# Changing a minibinder against a Phytophthora endonuclease domain

The target was an Extracellular Endonuclease subunit A domain-containing protein from Phytophthora, possibly just one domain of it.

Target sequence: MSHSQEAMDESFLMTNMSPQVGVGFNRGYWARLEGFMRHLAGKYDAIYVITGPLFLPKKNKRTGEYEVSYPVLSSPPDAIAVPTHFFKVVLGEKRGGEGFATAGFILPNKVIPENKDLRDFQAPLDVIEKQAGLIFFDKLDGVNKVDLCRENTCTLAAAYRRASSVDSQ

Starting minibinder, 65 residues: MLRISSDEDSADVRAVAERIASLPSGRLAPDNPPPEIRATATVYRKDSAGRLRAFHYDLEVTADQ

The predicted pose of the binder on its target:
Amino acid sequence: MSHSQEAMDESFLMTNMSPQVGVGFNRGYWARLEGFMRHLAGKYDAIYVITGPLFLPKKNKRTGEYEVSYPVLSSPPDAIAVPTHFFKVVLGEKRGGEGFATAGFILPNKVIPENKDLRDFQAPLDVIEKQAGLIFFDKLDGVNKVDLCRENTCTLAAAYRRASSVDSQ
Amino acid sequence: MLRISSDEDSADVRAVAERIASLPSGRLAPDNPPPEIRATATVYRKDSAGRLRAFHYDLEVTADQ
């Protein structure tokens, strides 16, 4: 019995980016978050969504030290690291050249309850940049950027319940 | 260094990729980053035919050395 291969196939999905938990994350909360991004597209001239993996440390309460721990798939030297979290960074180009709106989210790579409020995962862009090692929208320094979650309700239940009502008829 | 790629090649895909290059710029964190950072970009905007669509890109950021 191929335990490691079956676990990878059933527990994690290989994306263009990195392995994601399949059931309860990729096909659940994460998919609904991606649907929310599509919903926002109707309100802006353009929506840019940058997505990537994170390997976030936890403080070891016994030693007081920060440690990063994550599983790997396959075996060294070809092991594939499983991210502890994923980020999404969103930039909306406001209509009529009226500027930009931005928001950032950090989600754990695990099963997330369907009713979890998206705002609980919101994080400042500068925190995401430090954690991911990327600078986002560097060429927009000095340009006014408002909080996208002040212009929109950043919850998944509101966005999806209206979008899915047609199929229930 | 930022590398932008897509599995689709069209004038619309190239125009949106140029827009992405004008917005994000990647730098590796100074302390112990992975050897490269991979991300994706999805852009929702109207194409040249006026239809709203999603454009998908892979982003790769490596150290400039």
């Amino acid at each position: 019995m191929s335990h490691s291969q079956e676990a990878m196939d059933e527990s994690f999905l290989m994306t263009n980016m990195s392995p994601q938990v399949g059931v309860g994350f990729n096909r659940g909360y994460w998919a609904r978050l991606e649907g929310f991004m599509r919903h926002l597209a109707g309100k802006y001239d353009a929506i840019y969504v940058i997505t990537g993996p994170l390997f976030l440390p936890k403080k070891n309460k016994r030693t007081g030290e920060y440690e990063v721990s994550y599983p790997v798939l396959s075996s060294p030297p070809d092991a594939i690291a499983v991210p502890t979290h994923f980020f999404k960074v969103v930039l909306g180009e406001k209509r009529g050249g009226e500027g930009f709106a931005t928001a950032g989210f950090i989600l754990p790579n695990k099963v997330i309850p369907e009713n979890k409020d998206l705002r609980d995962f919101q994080a400042p862009l500068d925190v995401i940049e430090k954690q991911a090692g990327l600078i986002f929208f560097d060429k927009l320094d000095g340009v006014n950027k408002v909080d996208l979650c002040r212009e929109n309700t950043c919850t998944l239940a509101a966005a999806y319940r209206r979008a899915s009502s047609v199929d229930s008829q | 260094m930022l590398r932008i790629s897509s599995d689709e090649d069209s004038a619309d895909v190239r125009a949106v990729a140029e827009r992405i290059a004008s917005l994000p710029s990647g730098r590796l964190a100074p302390d112990n980053p992975p050897p490269e950072i991979r991300a994706t970009a999805t852009v929702y905007r109207k194409d040249s035919a006026g239809r709203l669509r999603a454009f998908h890109y892979d982003l790769e950021v490596t150290a400039d050395q």

The site comprised a target strand around I47–T51, the neighboring helix carrying M37, R38 and A41, and the stretch from G133 to L140. The binder's third strand paired with the first of these, while its helix lay against target Y48, L91 and L140. All structures and outcomes here were computed rather than measured, so every binding call is a prediction.

## 1. A41→N

Binder A41, in the third strand, only grazed target V49. Flag on A41→N: a large predicted affinity loss. The asparagine packed against target I50, but the binder shifted and its R45 lost a hydrogen bond to target Y48. A larger side chain may not have fitted between the paired strands' surroundings.

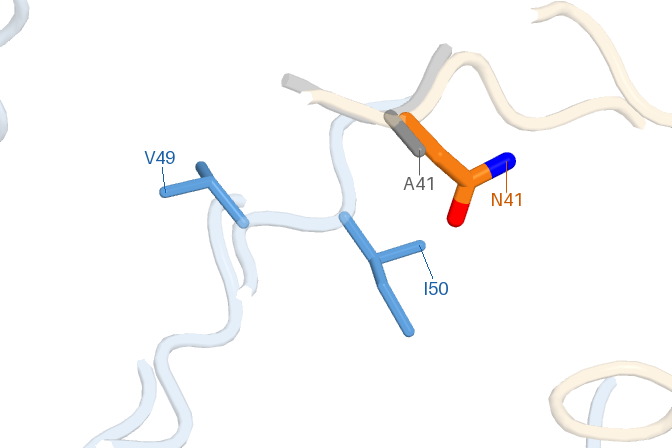
Binder A41→N beside target V49 and I50, with the old side chain gray, the new one orange and target residues blue. These views use one predicted model apiece and draw its polar contacts as dashes; the text goes by what most predictions agree on, which may be fewer bonds.

## 2. Y44→W/R45→Y

In the third strand, binder Y44 packed against target M37, R38, A41 and I47. Binder R45 touched target A46, hydrogen-bonded to Y48 and formed a salt bridge with E93. The predicted call on Y44→W/R45→Y was much weaker binding.

The pose moved, W44 lost target M37, and Y45 merely brushed target D45. Either the bulkier ring or the loss of arginine's polar contacts could have been responsible.

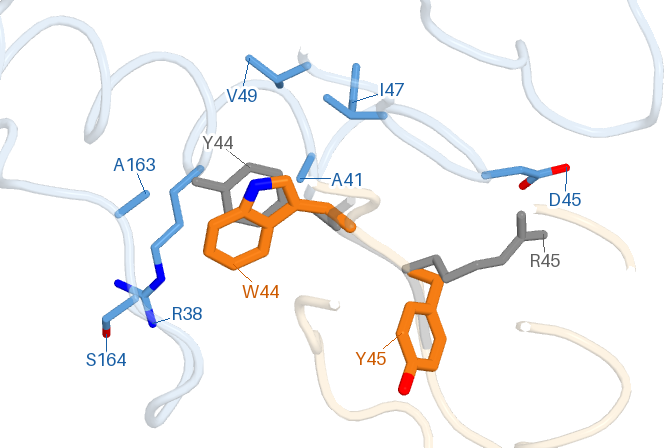
Binder Y44→W/R45→Y with target R38, A41, D45, I47 and V49.

## 3. E18→A/P33→V

Neither binder E18, in the helix, nor P33, in a loop, had a lasting target contact. With E18→A/P33→V, predicted binding stayed put. V33 reached target G133 while A18 remained uninvolved, so the added peripheral contact seemed to count for little. The starting sequence remained the working design.

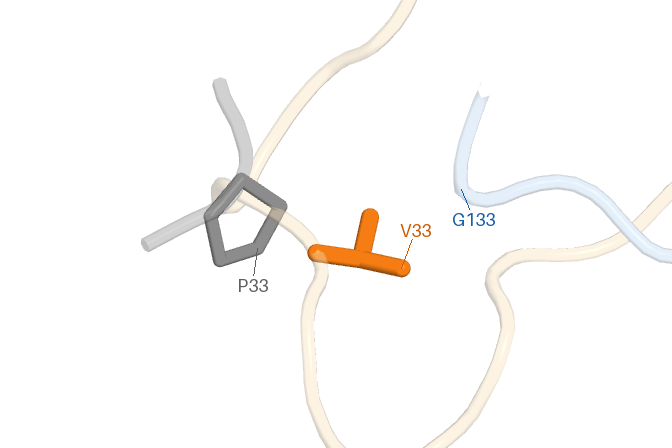
Binder P33→V near target G133.

## 4. R51→E

Binder R51, in the fourth strand, lay clear of the target. Binding was evaluated for R51→E, which neither helped nor hurt in the model. The glutamate also found no partner, probably explaining why reversed charge was tolerated. The change was not kept.

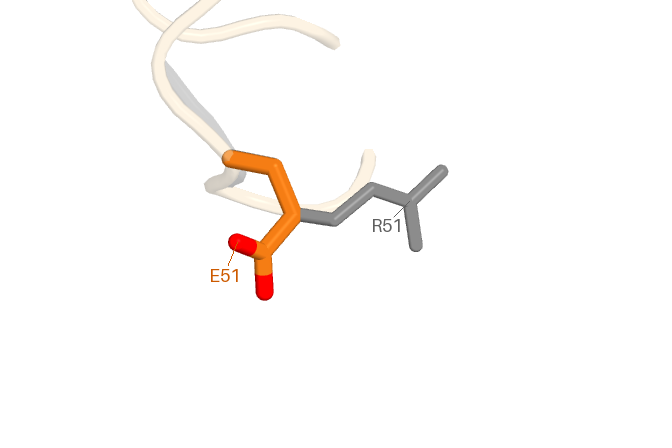
Binder R51→E, with no target residue close enough to draw.

## 5. L23→D

Binder L23, at the end of the helix, rested on target Y48, L91 and L140. For L23→D, the predicted call was worse.

The aspartate left that patch and only skimmed target I135. The binder repositioned, losing the contact between its Y44 and target M37 and the hydrogen bond from its R45 to target Y48. Burying a carboxylate among hydrophobic side chains is costly, which likely drove the move.

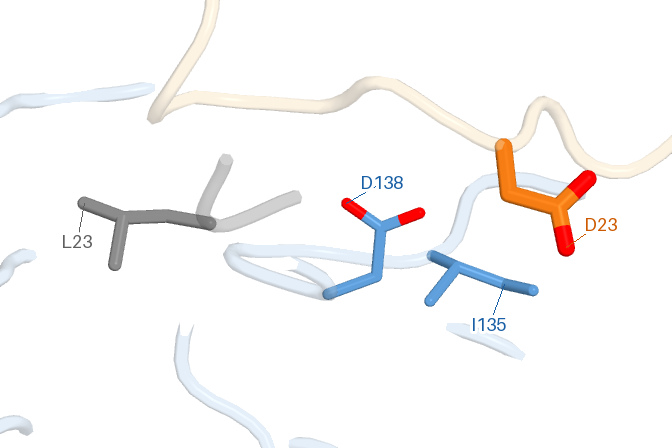
Binder L23→D with target I135 and D138, the old binder laid onto the new pose.

## 6. R27→K

Binder R27, in the second strand, leaned on target I135. With R27→K, the binder was predicted to hold the target about as firmly. The lysine packed against target I135 and D138, made a backbone hydrogen bond with I135 and a salt bridge with D138. These additions brought no clear gain, perhaps because water competes for exposed charges. Arginine stayed.

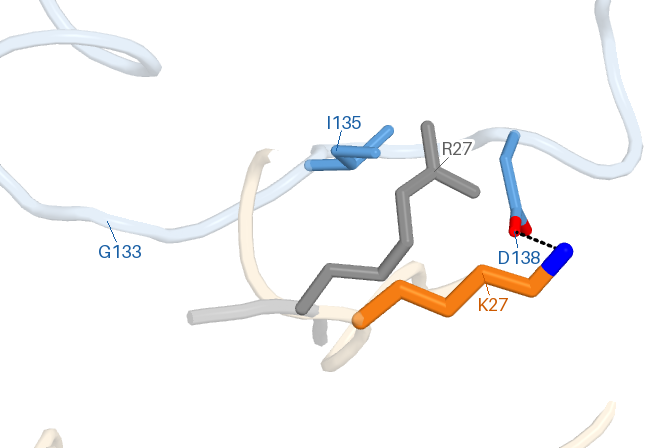
Binder R27→K with target G133, I135 and D138.

## 7. S25→K/V43→I

Binder S25, in the second strand, hydrogen-bonded to target D138, and binder V43, in the third, packed against target Y48. S25→K/V43→I was flagged for a predicted affinity loss.

K25 found no stable partner, I43 stayed on target Y48, and the pose shifted. The lost hydrogen bond or crowding by isoleucine might have mattered, but the two changes could not be separated.

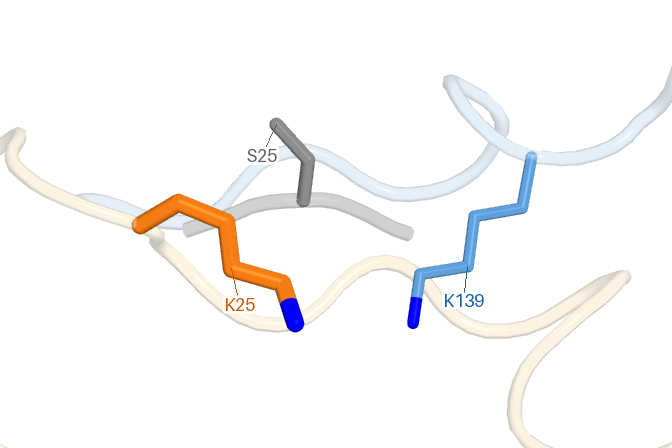
Binder S25→K with target K139, the old binder laid onto the new pose.

## 8. A41→T

This candidate returned to binder A41 and its faint contact with target V49. The prediction for A41→T was reduced binding.

Threonine only grazed target V49 and I50. Although the overall pose held, binder R45 lost its hydrogen bond to target Y48 and binder V61 left target L134. Even a small branched side chain appeared to disturb the fit, though less than asparagine had.

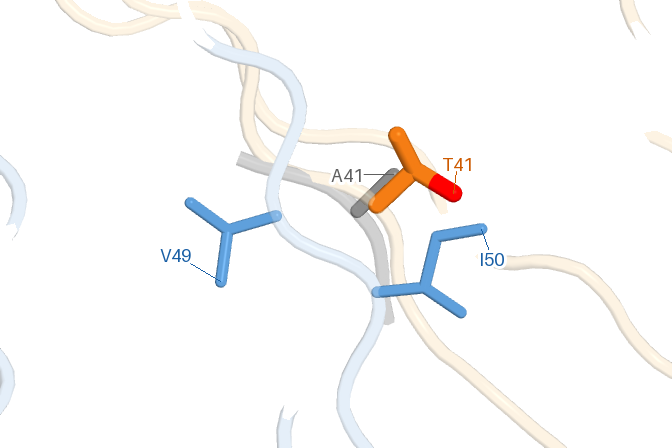
Binder A41→T beside target V49 and I50.

## 9. A11→P/E36→T

Binder A11, in the helix, and E36, in the third strand, made no persistent target contacts. Modelled binding stayed about level with A11→P/E36→T. Neither new residue engaged the target, although binder L23 picked up target F100. Both positions seemed peripheral to binding, and the starting sequence remained the working design.

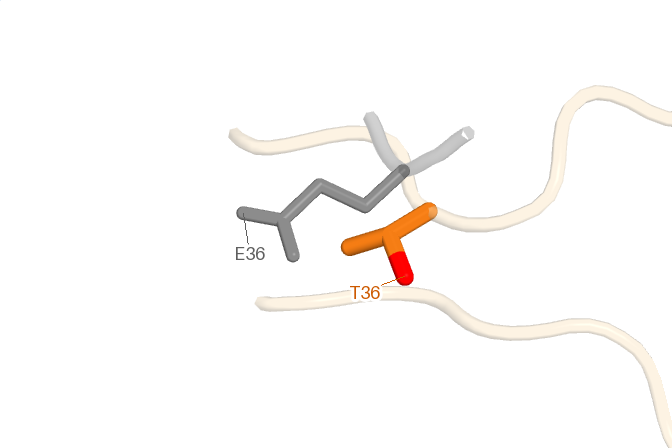
Binder E36→T, with no target residue near enough to be shown.

## 10. S25→L/T42→F

Binder S25 hydrogen-bonded to target D138, while binder T42, in the third strand, paired through its backbone with target V49. When evaluated, S25→L/T42→F helped predicted binding.

L25 traded the polar contact for packing against target F136, and F42 kept the backbone pairing. Binder L59 gained target I50, while binder Y44 lost target A41. Burying leucine against an aromatic ring was a plausible source of the gain, though this candidate alone could not assign credit. Both changes entered the working design.

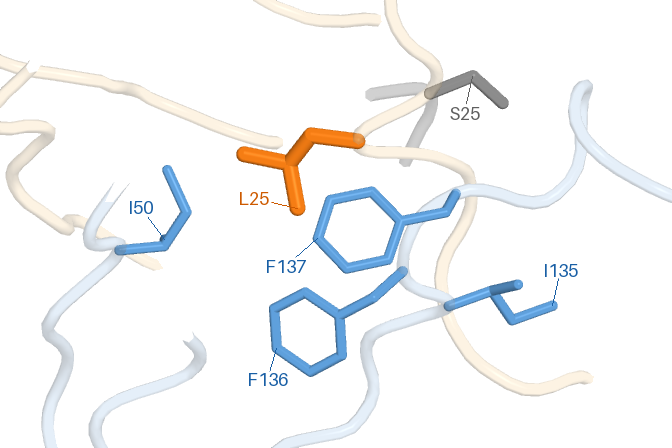
Binder S25→L with target I50, I135, F136 and F137, the old binder laid onto the new pose.

## 11. P24→H

In the working design, binder loop residue P24 lay along target F137 through L140, with a backbone hydrogen bond to F137. The computed call for P24→H was better.

Histidine retained that bond, packed against target D138 and K139, and added a hydrogen bond to D138. Binder L23 gained packing on target L91 and L140 and a backbone bond with K139, while binder R27 and A29 lost backbone bonds to target I135 and G133. A polar partner for the aspartate and a better seated L23 probably outweighed those losses. H24 was carried forward.

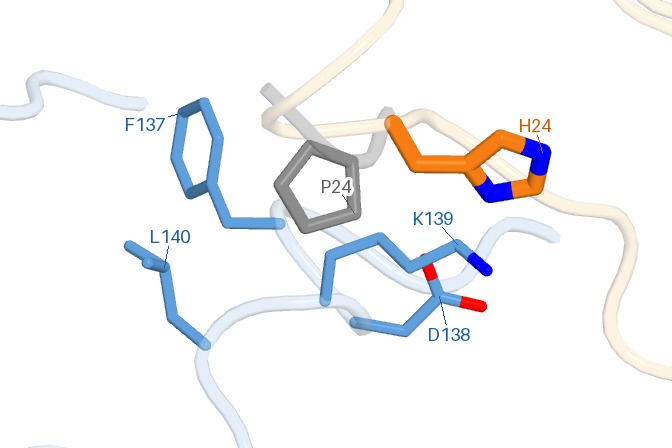
Binder P24→H with target F137, D138, K139 and L140.

## 12. S22→Y/L28→E

Binder S22, in the helix, just reached target K139. Binder loop residue L28 packed against target K130, G133, L134 and I135, with a backbone bond to G133. With S22→Y/L28→E, the binder was predicted to hold the target far less firmly.

Y22 still hardly met the target. E28 kept the backbone bond but lost target K130 and I135, and binder L23 lost its bond with target K139. Replacing a well-packed leucine with a charge was the likelier cause, although the tyrosine could have contributed.

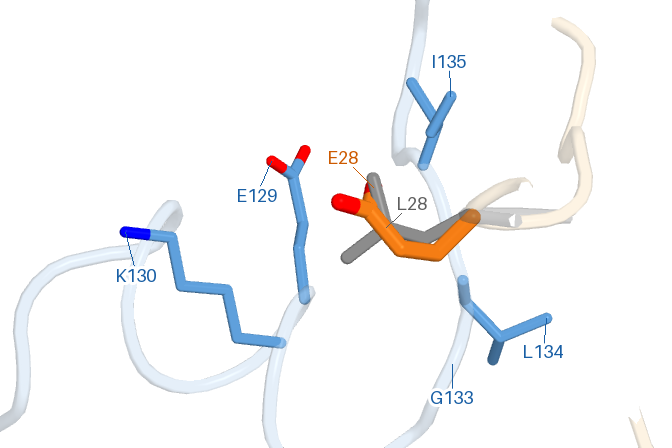
Binder L28→E with target E129, K130, G133, L134 and I135.

## 13. R27→S

Binder R27 now made only glancing contact with target G133, L134 and I135. Flag on R27→S: a predicted drop in affinity.

Serine hydrogen-bonded to target D138 and the I135 backbone, but binder G26 lost its own bond to I135. Binder L23 lost its bond with target K139, and binder L28 left target K130. Since lysine had been tolerated earlier, a long basic side chain may have helped position this segment, though the contacts did not settle the matter.

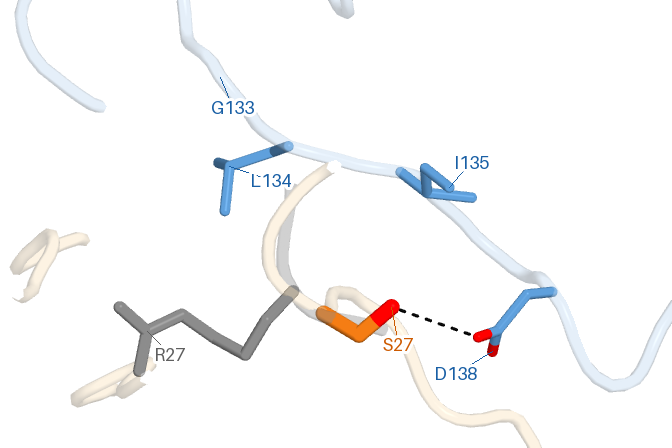
Binder R27→S with target G133, L134, I135 and D138.

## 14. Y44→D/L52→T

Binder Y44 covered target M37, R38, A41, I47 and V49, and binder L52, in the fourth strand, also touched target A41. Y44→D/L52→T drew a prediction of reduced binding.

D44 kept its backbone bond with target I47 but packed only on A41, and T52 lost contact altogether. Binder F42 gained target R38 and V49, apparently without making up the difference. Both changes removed hydrophobic cover from the target helix, so either could have contributed.

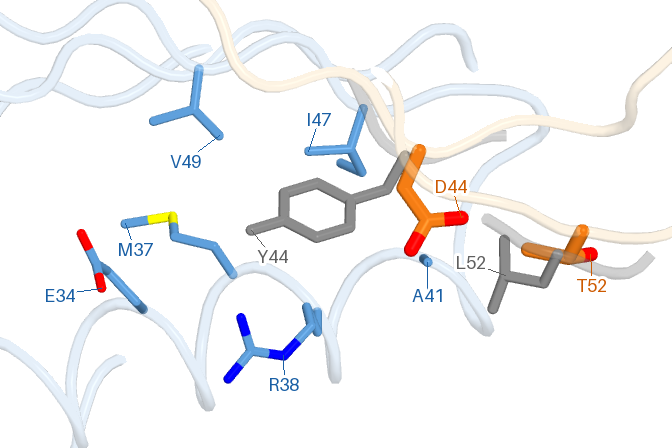
Binder Y44→D/L52→T with target E34, M37, R38, A41, I47 and V49.

## 15. F42→T

Binder F42 met target V49 through a backbone hydrogen bond. With F42→T, which restored the starting residue, predicted binding hardly moved.

The bond survived, although binder Y44 lost target V49. The phenyl ring therefore seemed dispensable, pointing to L25 as the main contributor in candidate 10. The working design retained F42.

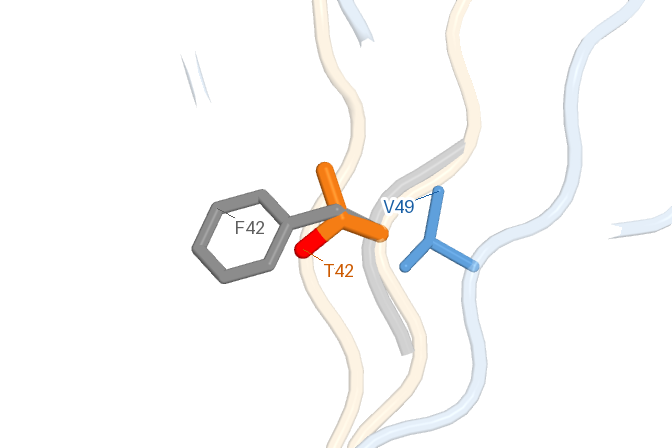
Binder F42→T beside target V49.

## 16. L23→V/V61→I

Binder L23 packed against target Y48, L91, F137 and L140 and made a backbone bond with K139. Binder V61, in the fourth strand, touched target L134. On evaluation, L23→V/V61→I hurt modelled binding.

V23 kept target L91 and L140 and reached F100, but lost Y48, F137 and the K139 bond. Backbone pairing along binder residues 26–29 also rearranged, while I61 stayed on target L134. Valine was probably too short for the patch, although its effect was not isolated.

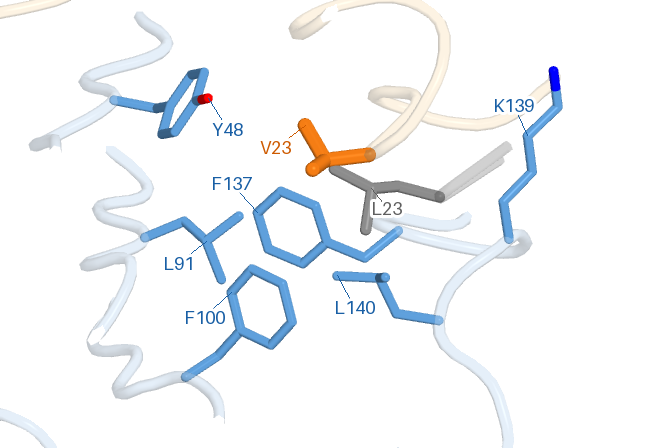
Binder L23→V with target Y48, L91, F100, F137, K139 and L140.

## 17. I37→F/R45→Q

In the third strand, binder I37 packed against target G133 and L134, and binder R45 against target A46. For I37→F/R45→Q, the predicted call was worse.

F37 reached target P53 and F87 while keeping L134, and Q45 stayed on target A46. The pose shifted, taking binder L23 off target L91 and binder L25 off target F136. The larger ring may have displaced the binder, but a cost from losing arginine could not be excluded.

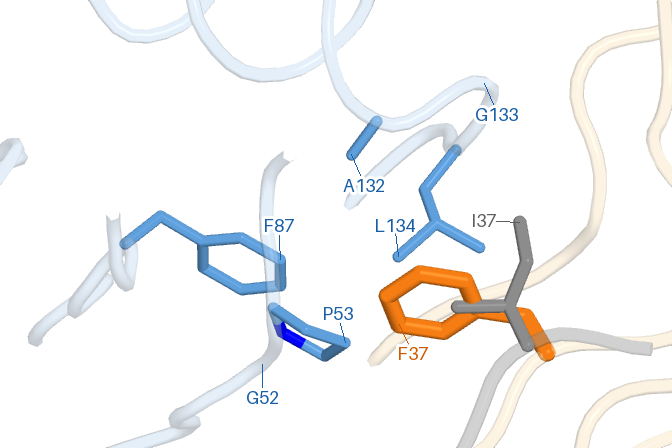
Binder I37→F with target G52, P53, F87, A132, G133 and L134.

## 18. A41→L

Binder A41 sat lightly against target V49 and I50. With A41→L, the binder was expected to hold the target much less firmly.

Leucine packed on target Y48 and the pose moved. Binder R19 lost target Y48, and binder L23 lost target L91 and its bond with K139. Polar and hydrophobic replacements had all fared poorly here, suggesting that size was the problem.

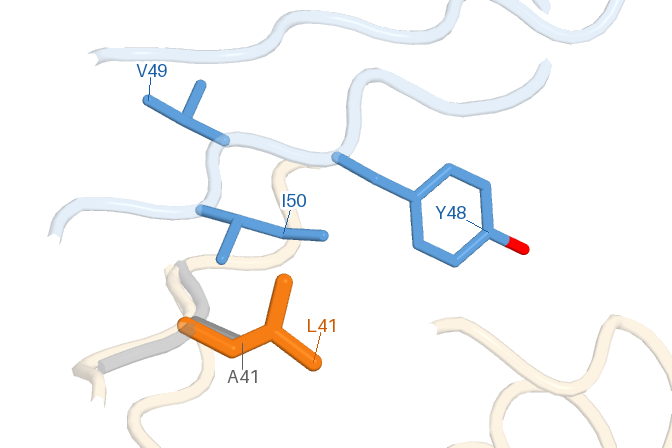
Binder A41→L with target Y48, V49 and I50.

## What the predictions favor

The best design was candidate 11, carrying P24→H/S25→L/T42→F. It was predicted to bind far better than the start, with a confidently modelled interface.

Final sequence: MLRISSDEDSADVRAVAERIASLHLGRLAPDNPPPEIRATAFVYRKDSAGRLRAFHYDLEVTADQ

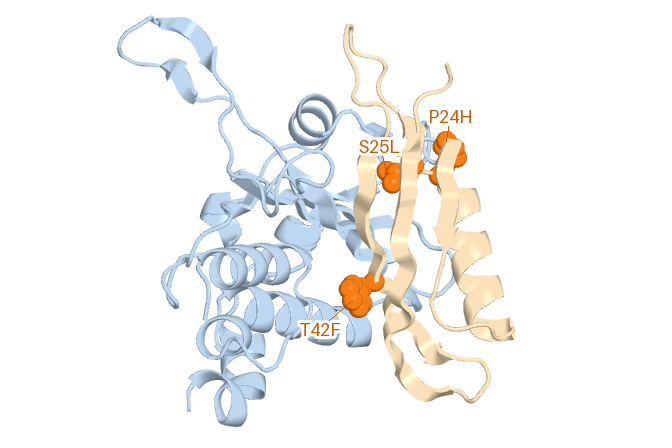
The final complex, with the target pale blue, the binder pale orange and side chains that differ from the start as orange spheres.

The predictions favored backbone pairing along two target segments: binder residues 40, 42 and 44 with target T51, V49 and I47, and binder residues 23, 24, 26 and 28 with target K139, F137, I135 and G133. Within the first, binder position 41 did best as alanine, while 42 accepted threonine or phenylalanine.

Around that pairing, the models favored well-sized hydrophobic side chains. Binder L23 filled the patch at target Y48, L91, F137 and L140, and binder L25 covered target L134 and F136. Beside them, binder H24 offered a hydrogen bond to target D138, and position 27 fared best with a long basic residue. Paired changes also supported keeping binder L28 against target K130 and I135, binder I37 against target L134, and binder Y44 and L52 against the target helix.

The predictions argued against enlarging binder position 41, shortening 23 or 27, or placing acidic residues at 23, 28 or 44. New contacts alone were a poor guide, since several candidates gained them while dislodging the existing interface.